# Designing a minibinder for RuvA

The target is the Holliday junction branch migration complex subunit RuvA from Eubacteriales.

Target sequence: MFEYMIGQVVDKKKDYIVLLVNNIAYKVFTSKETMESDIYDGEVKIYMNLVVREDDMSLYGFANRYELDFFSLITTVNGVGPKTAIGILSEQKVIDLQKAIVTNDEKALMKAHGIGKKTAQRIILELKDKVSKGSEFEDIASVVSVGSNLNEAIEALCSLGYNKYEITSIAKGLDETMEVEDLIKELLKRLSK

Starting binder: GEDEEIRLNLLLALALLFIKFKRQLKALLKMGDKEEAMEEARKVYKAYKKSAKKIFKRYGQDDEELLEFAIEKLKELYKKFQKAVRSR

Modelled complex:
């Protein structure tokens, strides 16, 4: 719908900015990082996501493309709505959230209001592959260097064509301190039943 | 039965192959010399293709679709590595 808007920020509220574009003042919900950035010197470019619900139409926007991309990605997860996603982005930087997803750090994700253990697990399950794919072989991949043995086992089985949702469901209760070989053996045994 | 155990061992061996390959490619990304990293990755890629074929031969599986799938996945990882090195 909208990729971005170029305009002037004419007002700031608690969780949204007012962006003036061609004599139209848009209410744009955004993260704390965008609210605190130096975007108020003249015209600025704000990357947009229009969220339409049955009885609501809300515009979400970010000064940085990586925040928009992560917002769009995380809102695809069941249990993560746009307001919850803003809360997540306001608690931690995108890079730290990506690290939490890659390292199975459920507690880091649960810092955001409305994120319980089940939702944190779903975020990790659904987004790890997508987050890893984008930075897997880049220089910043050295910053996100540690995945759990369980995640390595799951990713390897996904590379063999197994369904990620099925593997994650079967992996519930596994001892994550096991060696990756033993985790793969156990997962394969559970998948053969 | 025995056929099920052979298939589980095949799948385990392939999963470990992907993990080892990915780990070696990640280590090669730390090399400063782009041309050396690319050449070493080519050698590693060729070796891992041969290993995948040996795994299938060793376990006597007649699952050509799985072999083709495994070879294609190795190729995808190798191409992503090449992109990552070139964009440095």
């Amino acid at each position: 719908m909208f990729e971005y808007m170029i305009g002037q920020v004419v007002d700031k509220k608690k969780d949204y900015i007012v962006l003036l574009v061609n004599n139209i003042a848009y209410k744009v919900f955004t993260s704390k990082e965008t609210m605190e950035s130096d975007i108020y010197d003249g015209e600025v470019k704000i990357y947009m996501n229009l969220v339409v619900r049955e009885d609501d139409m809300s515009l979400y926007g970010f000064a940085n493309r990586y925040e928009l991309d992560f917002f769009s990605l995380i809102t695809t997860v069941n249990g993560v709505g746009p307001k919850t996603a803003i809360g997540i982005l306001s608690e931690q930087k995108v890079i730290d959230l990506q690290k939490a997803i890659v390292t199975n750090d459920e507690k880091a994700l649960m810092k955001a209001h409305g994120i319980g253990k089940k939702t944190a697990q779903r975020i990790i399950l659904e987004l790890k592959d997508k987050v890893s794919k984008g930075s897997e072989f880049e220089d910043i991949a050295s910053v996100v260097s540690v995945g759990s043995n369980l995640n390595e086992a799951i990713e390897a089985l996904c590379s063999l064509g197994y369904n990620k949702y099925e593997i994650t469901s079967i992996a519930k209760g596994l001892d994550e301190t096991m060696e990756v070989e033993d985790l793969i053996k156990e997962l394969l045994k559970r998948l053969s039943k | 039965g025995e056929d099920e155990e052979i298939r589980l061992n095949l799948l385990l061996a392939l999963a470990l192959l992907f993990i080892k390959f990915k780990r070696q490619l990640k280590a090669l990304l730390k090399m400063g010399d782009k041309e050396e990293a690319m050449e070493e990755a080519r050698k590693v890629y060729k070796a891992y293709k041969k290993s995948a074929k040996k795994i299938f031969k060793r376990y006597g599986q007649d699952d050509e679709e799985l072999l083709e799938f495994a070879i294609e996945k190795l190729k995808e990882l190798y191409k992503k590595f090449q992109k990552a090195v070139r964009s440095r």

Every structure and binding outcome here is a computer prediction, not a measurement.

## 1. L11V/I19K

Does L11V/I19K strengthen or weaken the predicted complex?

Result: It weakens it greatly, and the starting binder remains the working design.

Before the swaps, binder L11 rests on target L160 and L188, and binder I19 on target E152, A156 and V180. The candidate has no reliable modelled placement. A shorter side chain at 11 and a charge in largely nonpolar surroundings at 19 could each be responsible.

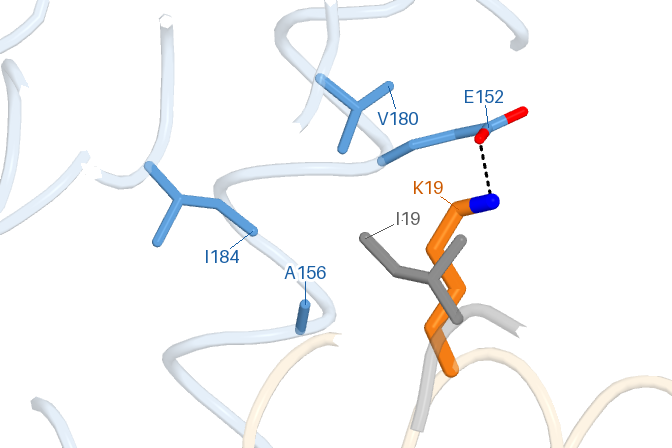
I19K beside target E152, A156, V180 and I184, with the old side chain gray, the new one orange and target residues blue. These views use one predicted model apiece and draw its polar contacts as dashes; the text counts only contacts that most of the models share.

## 2. K22R/K80L

Can the K22R/K80L candidate out-bind the working design?

Result: No, it is predicted to tie, and is set aside.

Arginine keeps binder position 22's salt bridge to target E155 and adds a hydrogen bond to S159. Leucine at 80 gives up the lysine's contacts with target K133 and F137, and binder L29 also leaves F137 as the binder shifts. Gains and losses may cancel.

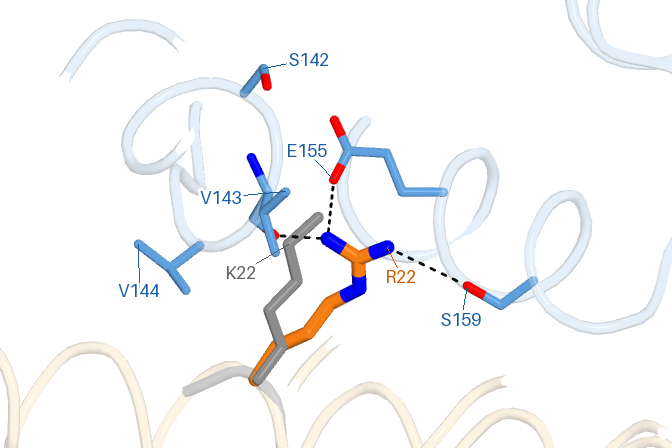
K22R near target S142, E155 and S159, with the old binder laid onto the new pose.

## 3. K73N/S87N

Could K73N/S87N give the binder a tighter hold?

Result: Yes, the predicted hold is tighter, and both swaps enter the working design.

Binder K73 simply lies against target S159, whereas asparagine also hydrogen-bonds to its backbone. Binder F18 trades target L160 for E155 and A156. Position 87 has no lasting target contact either way, so N73 is the likelier contributor, though it is not tested alone.

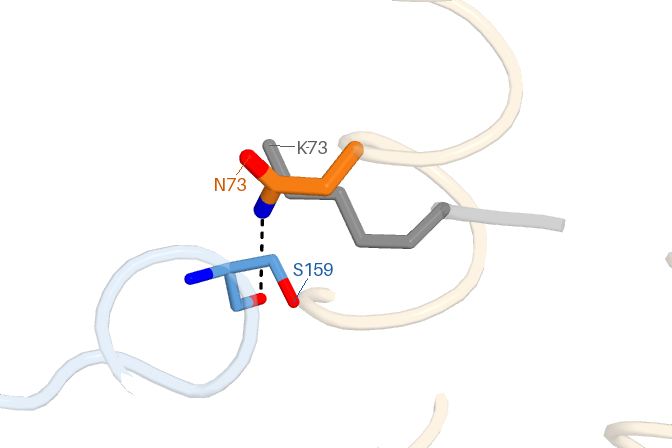
K73N next to target S159.

## 4. L14K/R23Q

What happens to binding when the binder carries L14K/R23Q?

Result: Predicted binding deteriorates sharply, so neither swap stays.

Binder L14 makes a hydrophobic contact with target L160, and binder R23 a salt bridge with target E152. The swaps put a charge into the first pairing and remove one from the second. Either could explain why the candidate cannot be docked with confidence.

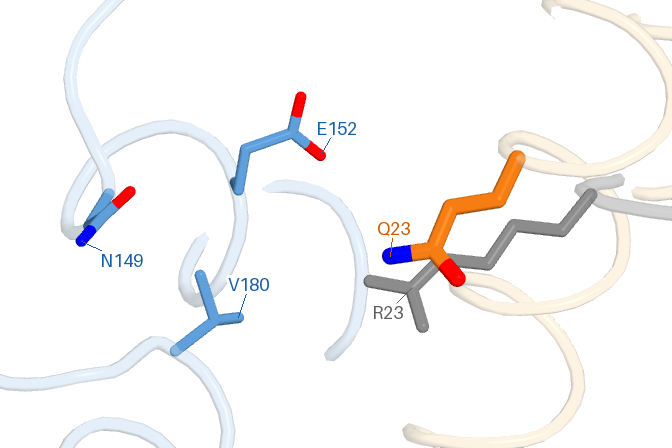
R23Q near target N149, E152 and V180.

## 5. L29Y/E76R

Is L29Y/E76R harmful or helpful to the complex?

Result: Helpful, by prediction, and both swaps are carried forward.

Neither original residue keeps steady contact with the target in the working design. Binder Y29 now reaches target I140 and A141, while binder R76 hydrogen-bonds to target S132. Binder K22 also gains a hydrogen bond to the backbone of target E138. The longer side chains plausibly widen the interface.

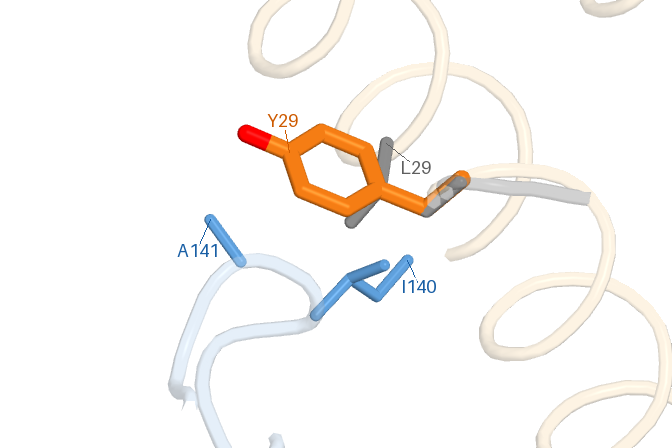
L29Y by target I140 and A141, with the old binder laid onto the new pose.

## 6. K22E/R23Y

Does K22E/R23Y strengthen or weaken the modelled complex?

Result: It weakens it severely, and the working design stands.

Binder K22 forms salt bridges with target E138 and E155, and binder R23 with E152. The candidate removes both positive charges and presents a negative one to this acidic patch. No convincing complex emerges, consistent with lost attraction and added repulsion.

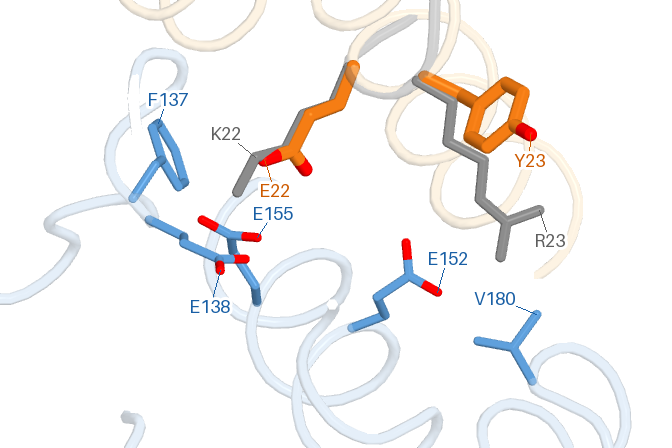
K22E/R23Y near target E138, E152 and E155, with the candidate laid onto the earlier design's pose.

## 7. L16F/N73Q

Can the L16F/N73Q candidate out-bind the working design?

Result: No, it falls short in the prediction and is dropped.

Binder L16 touches target E181 and I184, but phenylalanine keeps only E181. Glutamine at 73, one carbon longer than asparagine, still meets target S159 but loses the backbone hydrogen bond and a contact with F137. The binder shifts, suggesting that size matters at one or both positions.

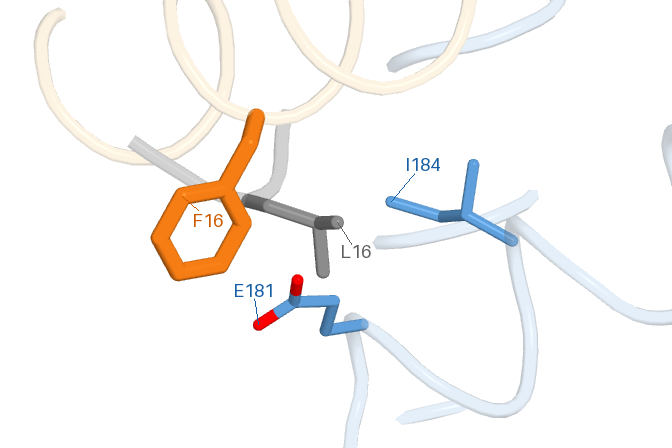
L16F beside target E181 and I184.

## 8. L16D/E68D

Could L16D/E68D give the binder a tighter hold?

Result: No, the modelled hold is looser, and the working design is unchanged.

Aspartate at binder position 16 loses leucine's contact with target I184 and brings a negative charge close to E181. The binder again shifts. Binder E68 only grazes target T103, and D68 has no steady partner, so position 16 is the stronger suspect.

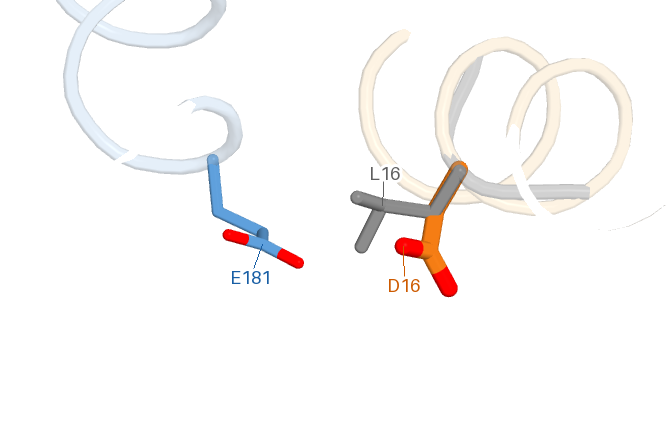
L16D near target E181, with the old binder laid onto the new pose.

## 9. K26Q/K80L

What happens to binding when the binder carries K26Q/K80L?

Result: Predicted binding improves, and this candidate becomes the working design.

Binder K26 only brushes target E138 and I140, whereas glutamine hydrogen-bonds to the backbone of V143 and S145. Leucine at 80 exchanges a salt bridge with target E136 for contact with E138 and V143. Binder Y29 and L77 gain target V144 and V143, respectively. K80L was part of a tie in candidate 2, so any benefit from it may depend on Q26 or the swaps adopted in between.

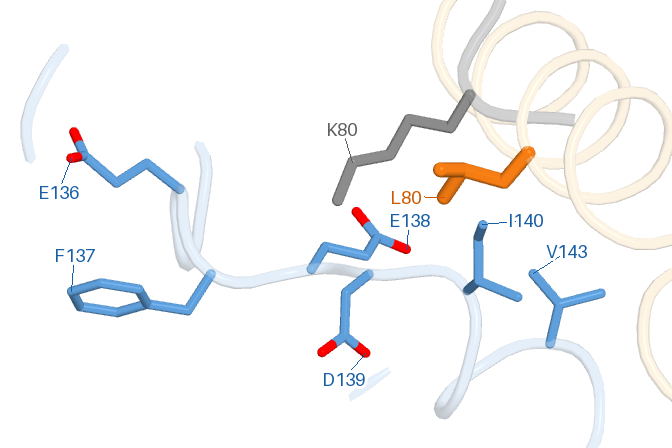
K80L among target E136, F137, E138 and V143.

## 10. K22E/L80E

Is K22E/L80E harmful or helpful to the complex?

Result: Very harmful in the prediction, so both swaps are discarded.

Binder K22 pairs with target E155 and hydrogen-bonds to the backbone of S142, while binder L80 lies against target E138 and V143. Glutamates would face acidic neighbours at both sites, and the candidate finds no dependable binding position. Both K22E candidates fare badly, though each carries a second swap.

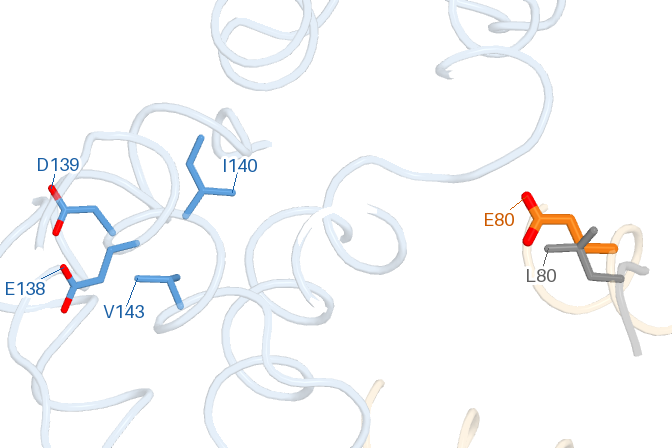
L80E near target E138, D139, I140 and V143.

## 11. L8F/F69M

Does L8F/F69M strengthen or weaken the predicted complex?

Result: It strengthens it, and both swaps join the working design.

Binder L8 has only slight contact with target L188, while the larger phenylalanine spreads across K185, L188 and K189. Methionine at 69 keeps target L160 and G161 but releases S159. The added surface at 8 is a plausible source of the gain, although the swaps are not separated.

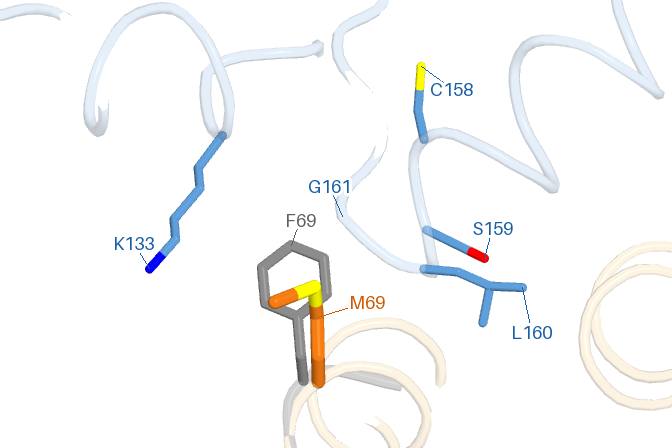
F69M beside target S159, L160 and G161.

## 12. L11K/K22R

Can the L11K/K22R candidate out-bind the working design?

Result: No, the prediction is a tie, and neither swap is kept.

Lysine at binder position 11 retains target L160 and L188, presumably through its long carbon stem, and hydrogen-bonds to Y162. Arginine at 22 adds a salt bridge to target E152 and a backbone hydrogen bond to S145. Binder Q26, however, loses its bond to target V143.

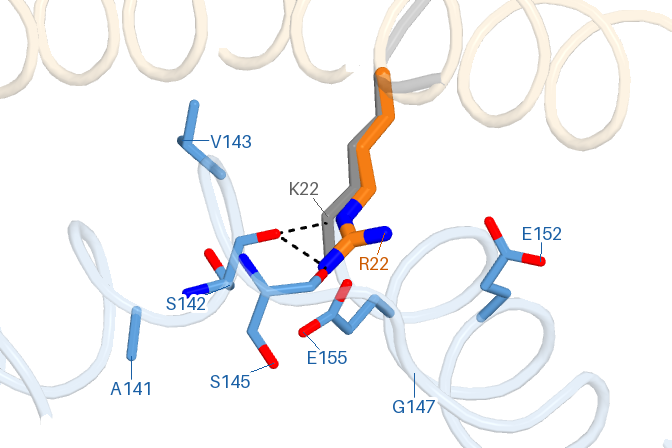
K22R near target S142, S145, E152 and E155, with the old binder laid onto the new pose.

## 13. K22R/A70V

Could K22R/A70V give the binder a tighter hold?

Result: No, the predicted hold stays similar, so the working design remains.

Binder R22 again adds target E152 and S145 as partners, and binder Q26 again loses V143, which may offset the gain. At 70, alanine and valine alike only skim target S159 and L160. With every K22R candidate tying, arginine and lysine appear interchangeable here.

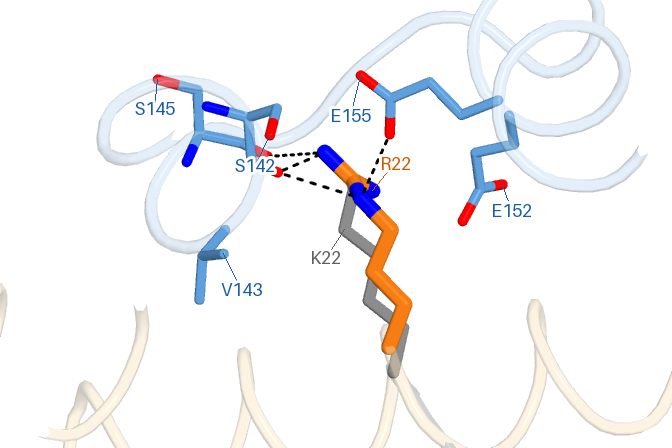
K22R with target S142, V143, S145, E152 and E155.

## 14. L28F/L77T

What happens to binding when the binder carries L28F/L77T?

Result: Predicted binding stays about level, and the swaps are not adopted.

Binder position 28 has no lasting target contact with either side chain. Threonine at 77 touches target V143, as leucine does, so a smaller residue seems sufficient. Elsewhere, binder R76 gains a salt bridge to target D139, while binder L11 loses target L160.

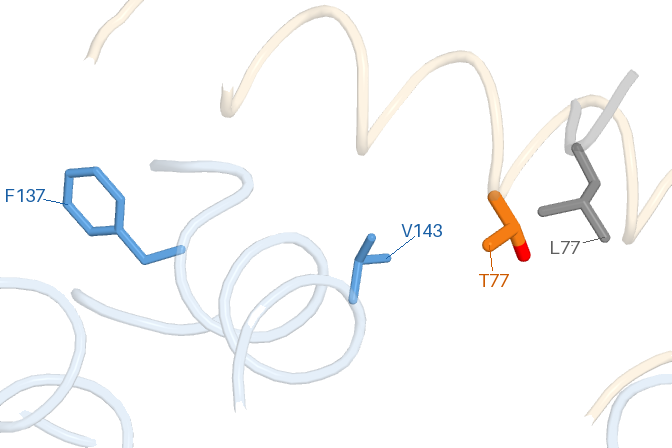
L77T near target F137 and V143.

## 15. E40L/M69K

Is E40L/M69K harmful or helpful to the complex?

Result: Neither; it is predicted to be roughly neutral and is left out.

Binder position 40, on the second helix, has no steady target partner before or after. Lysine at 69 lies against target L160 and G161 just as methionine does, suggesting that a long, flexible side chain serves even with a charged tip.

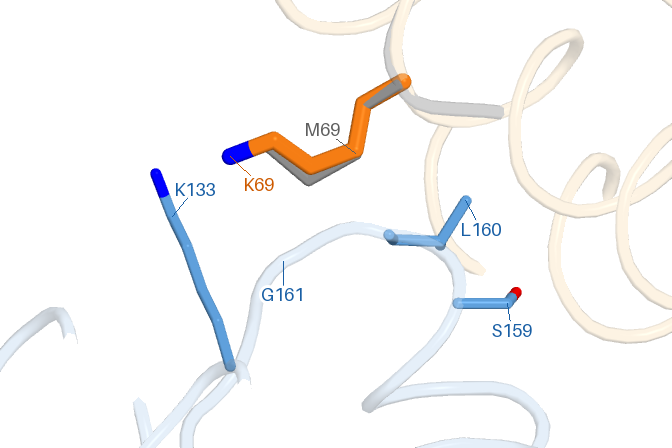
M69K beside target K133, S159, L160 and G161.

## The final design

The best design overall is candidate 11, which carries L8F/K26Q/L29Y/F69M/K73N/E76R/K80L/S87N. It is predicted to bind far better than the start, with a confidently modelled interface.

Final binder: GEDEEIRFNLLLALALLFIKFKRQLQALYKMGDKEEAMEEARKVYKAYKKSAKKIFKRYGQDDEELLEMAIENLKRLYKLFQKAVRNR

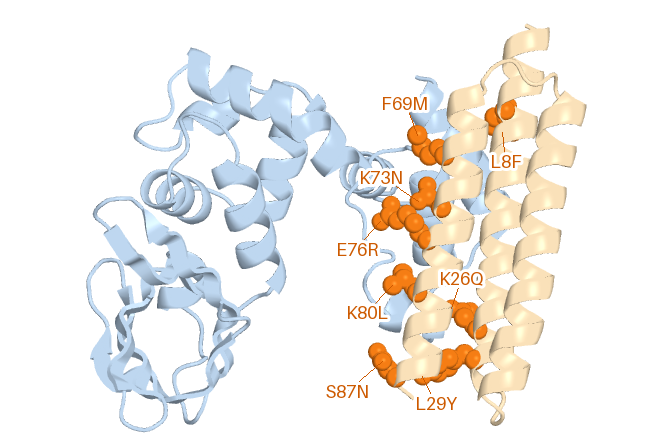
The final complex, with the target pale blue, the binder pale orange and side chains that differ from the start as orange spheres.

## What RuvA wants from a binder

The swaps all come in pairs, so preferences at single positions are inferences.

The predictions favor a hydrophobic face on the binder's first helix. F8, L11, L12, L14, A15, L16, F18 and I19 cover a target surface that includes A156, L160, V180, I184 and L188. They also favor positive charge at binder positions 22 and 23, opposite target E155 and E152, with either lysine or arginine at 22.

Binder Q26 and N73 supply amides that hydrogen-bond to the target's backbone, while Y29, L77 and L80 offer nonpolar surface to target V143 and V144. Binder positions 11 and 69 appear to accept lysine, and 77 threonine.

The predictions argue against acidic residues at binder positions 16, 22 and 80, lysine at 14 or 19, and losing the arginine at 23. Valine at 11, phenylalanine at 16 and glutamine at 73 also appear only in candidates predicted to bind less well.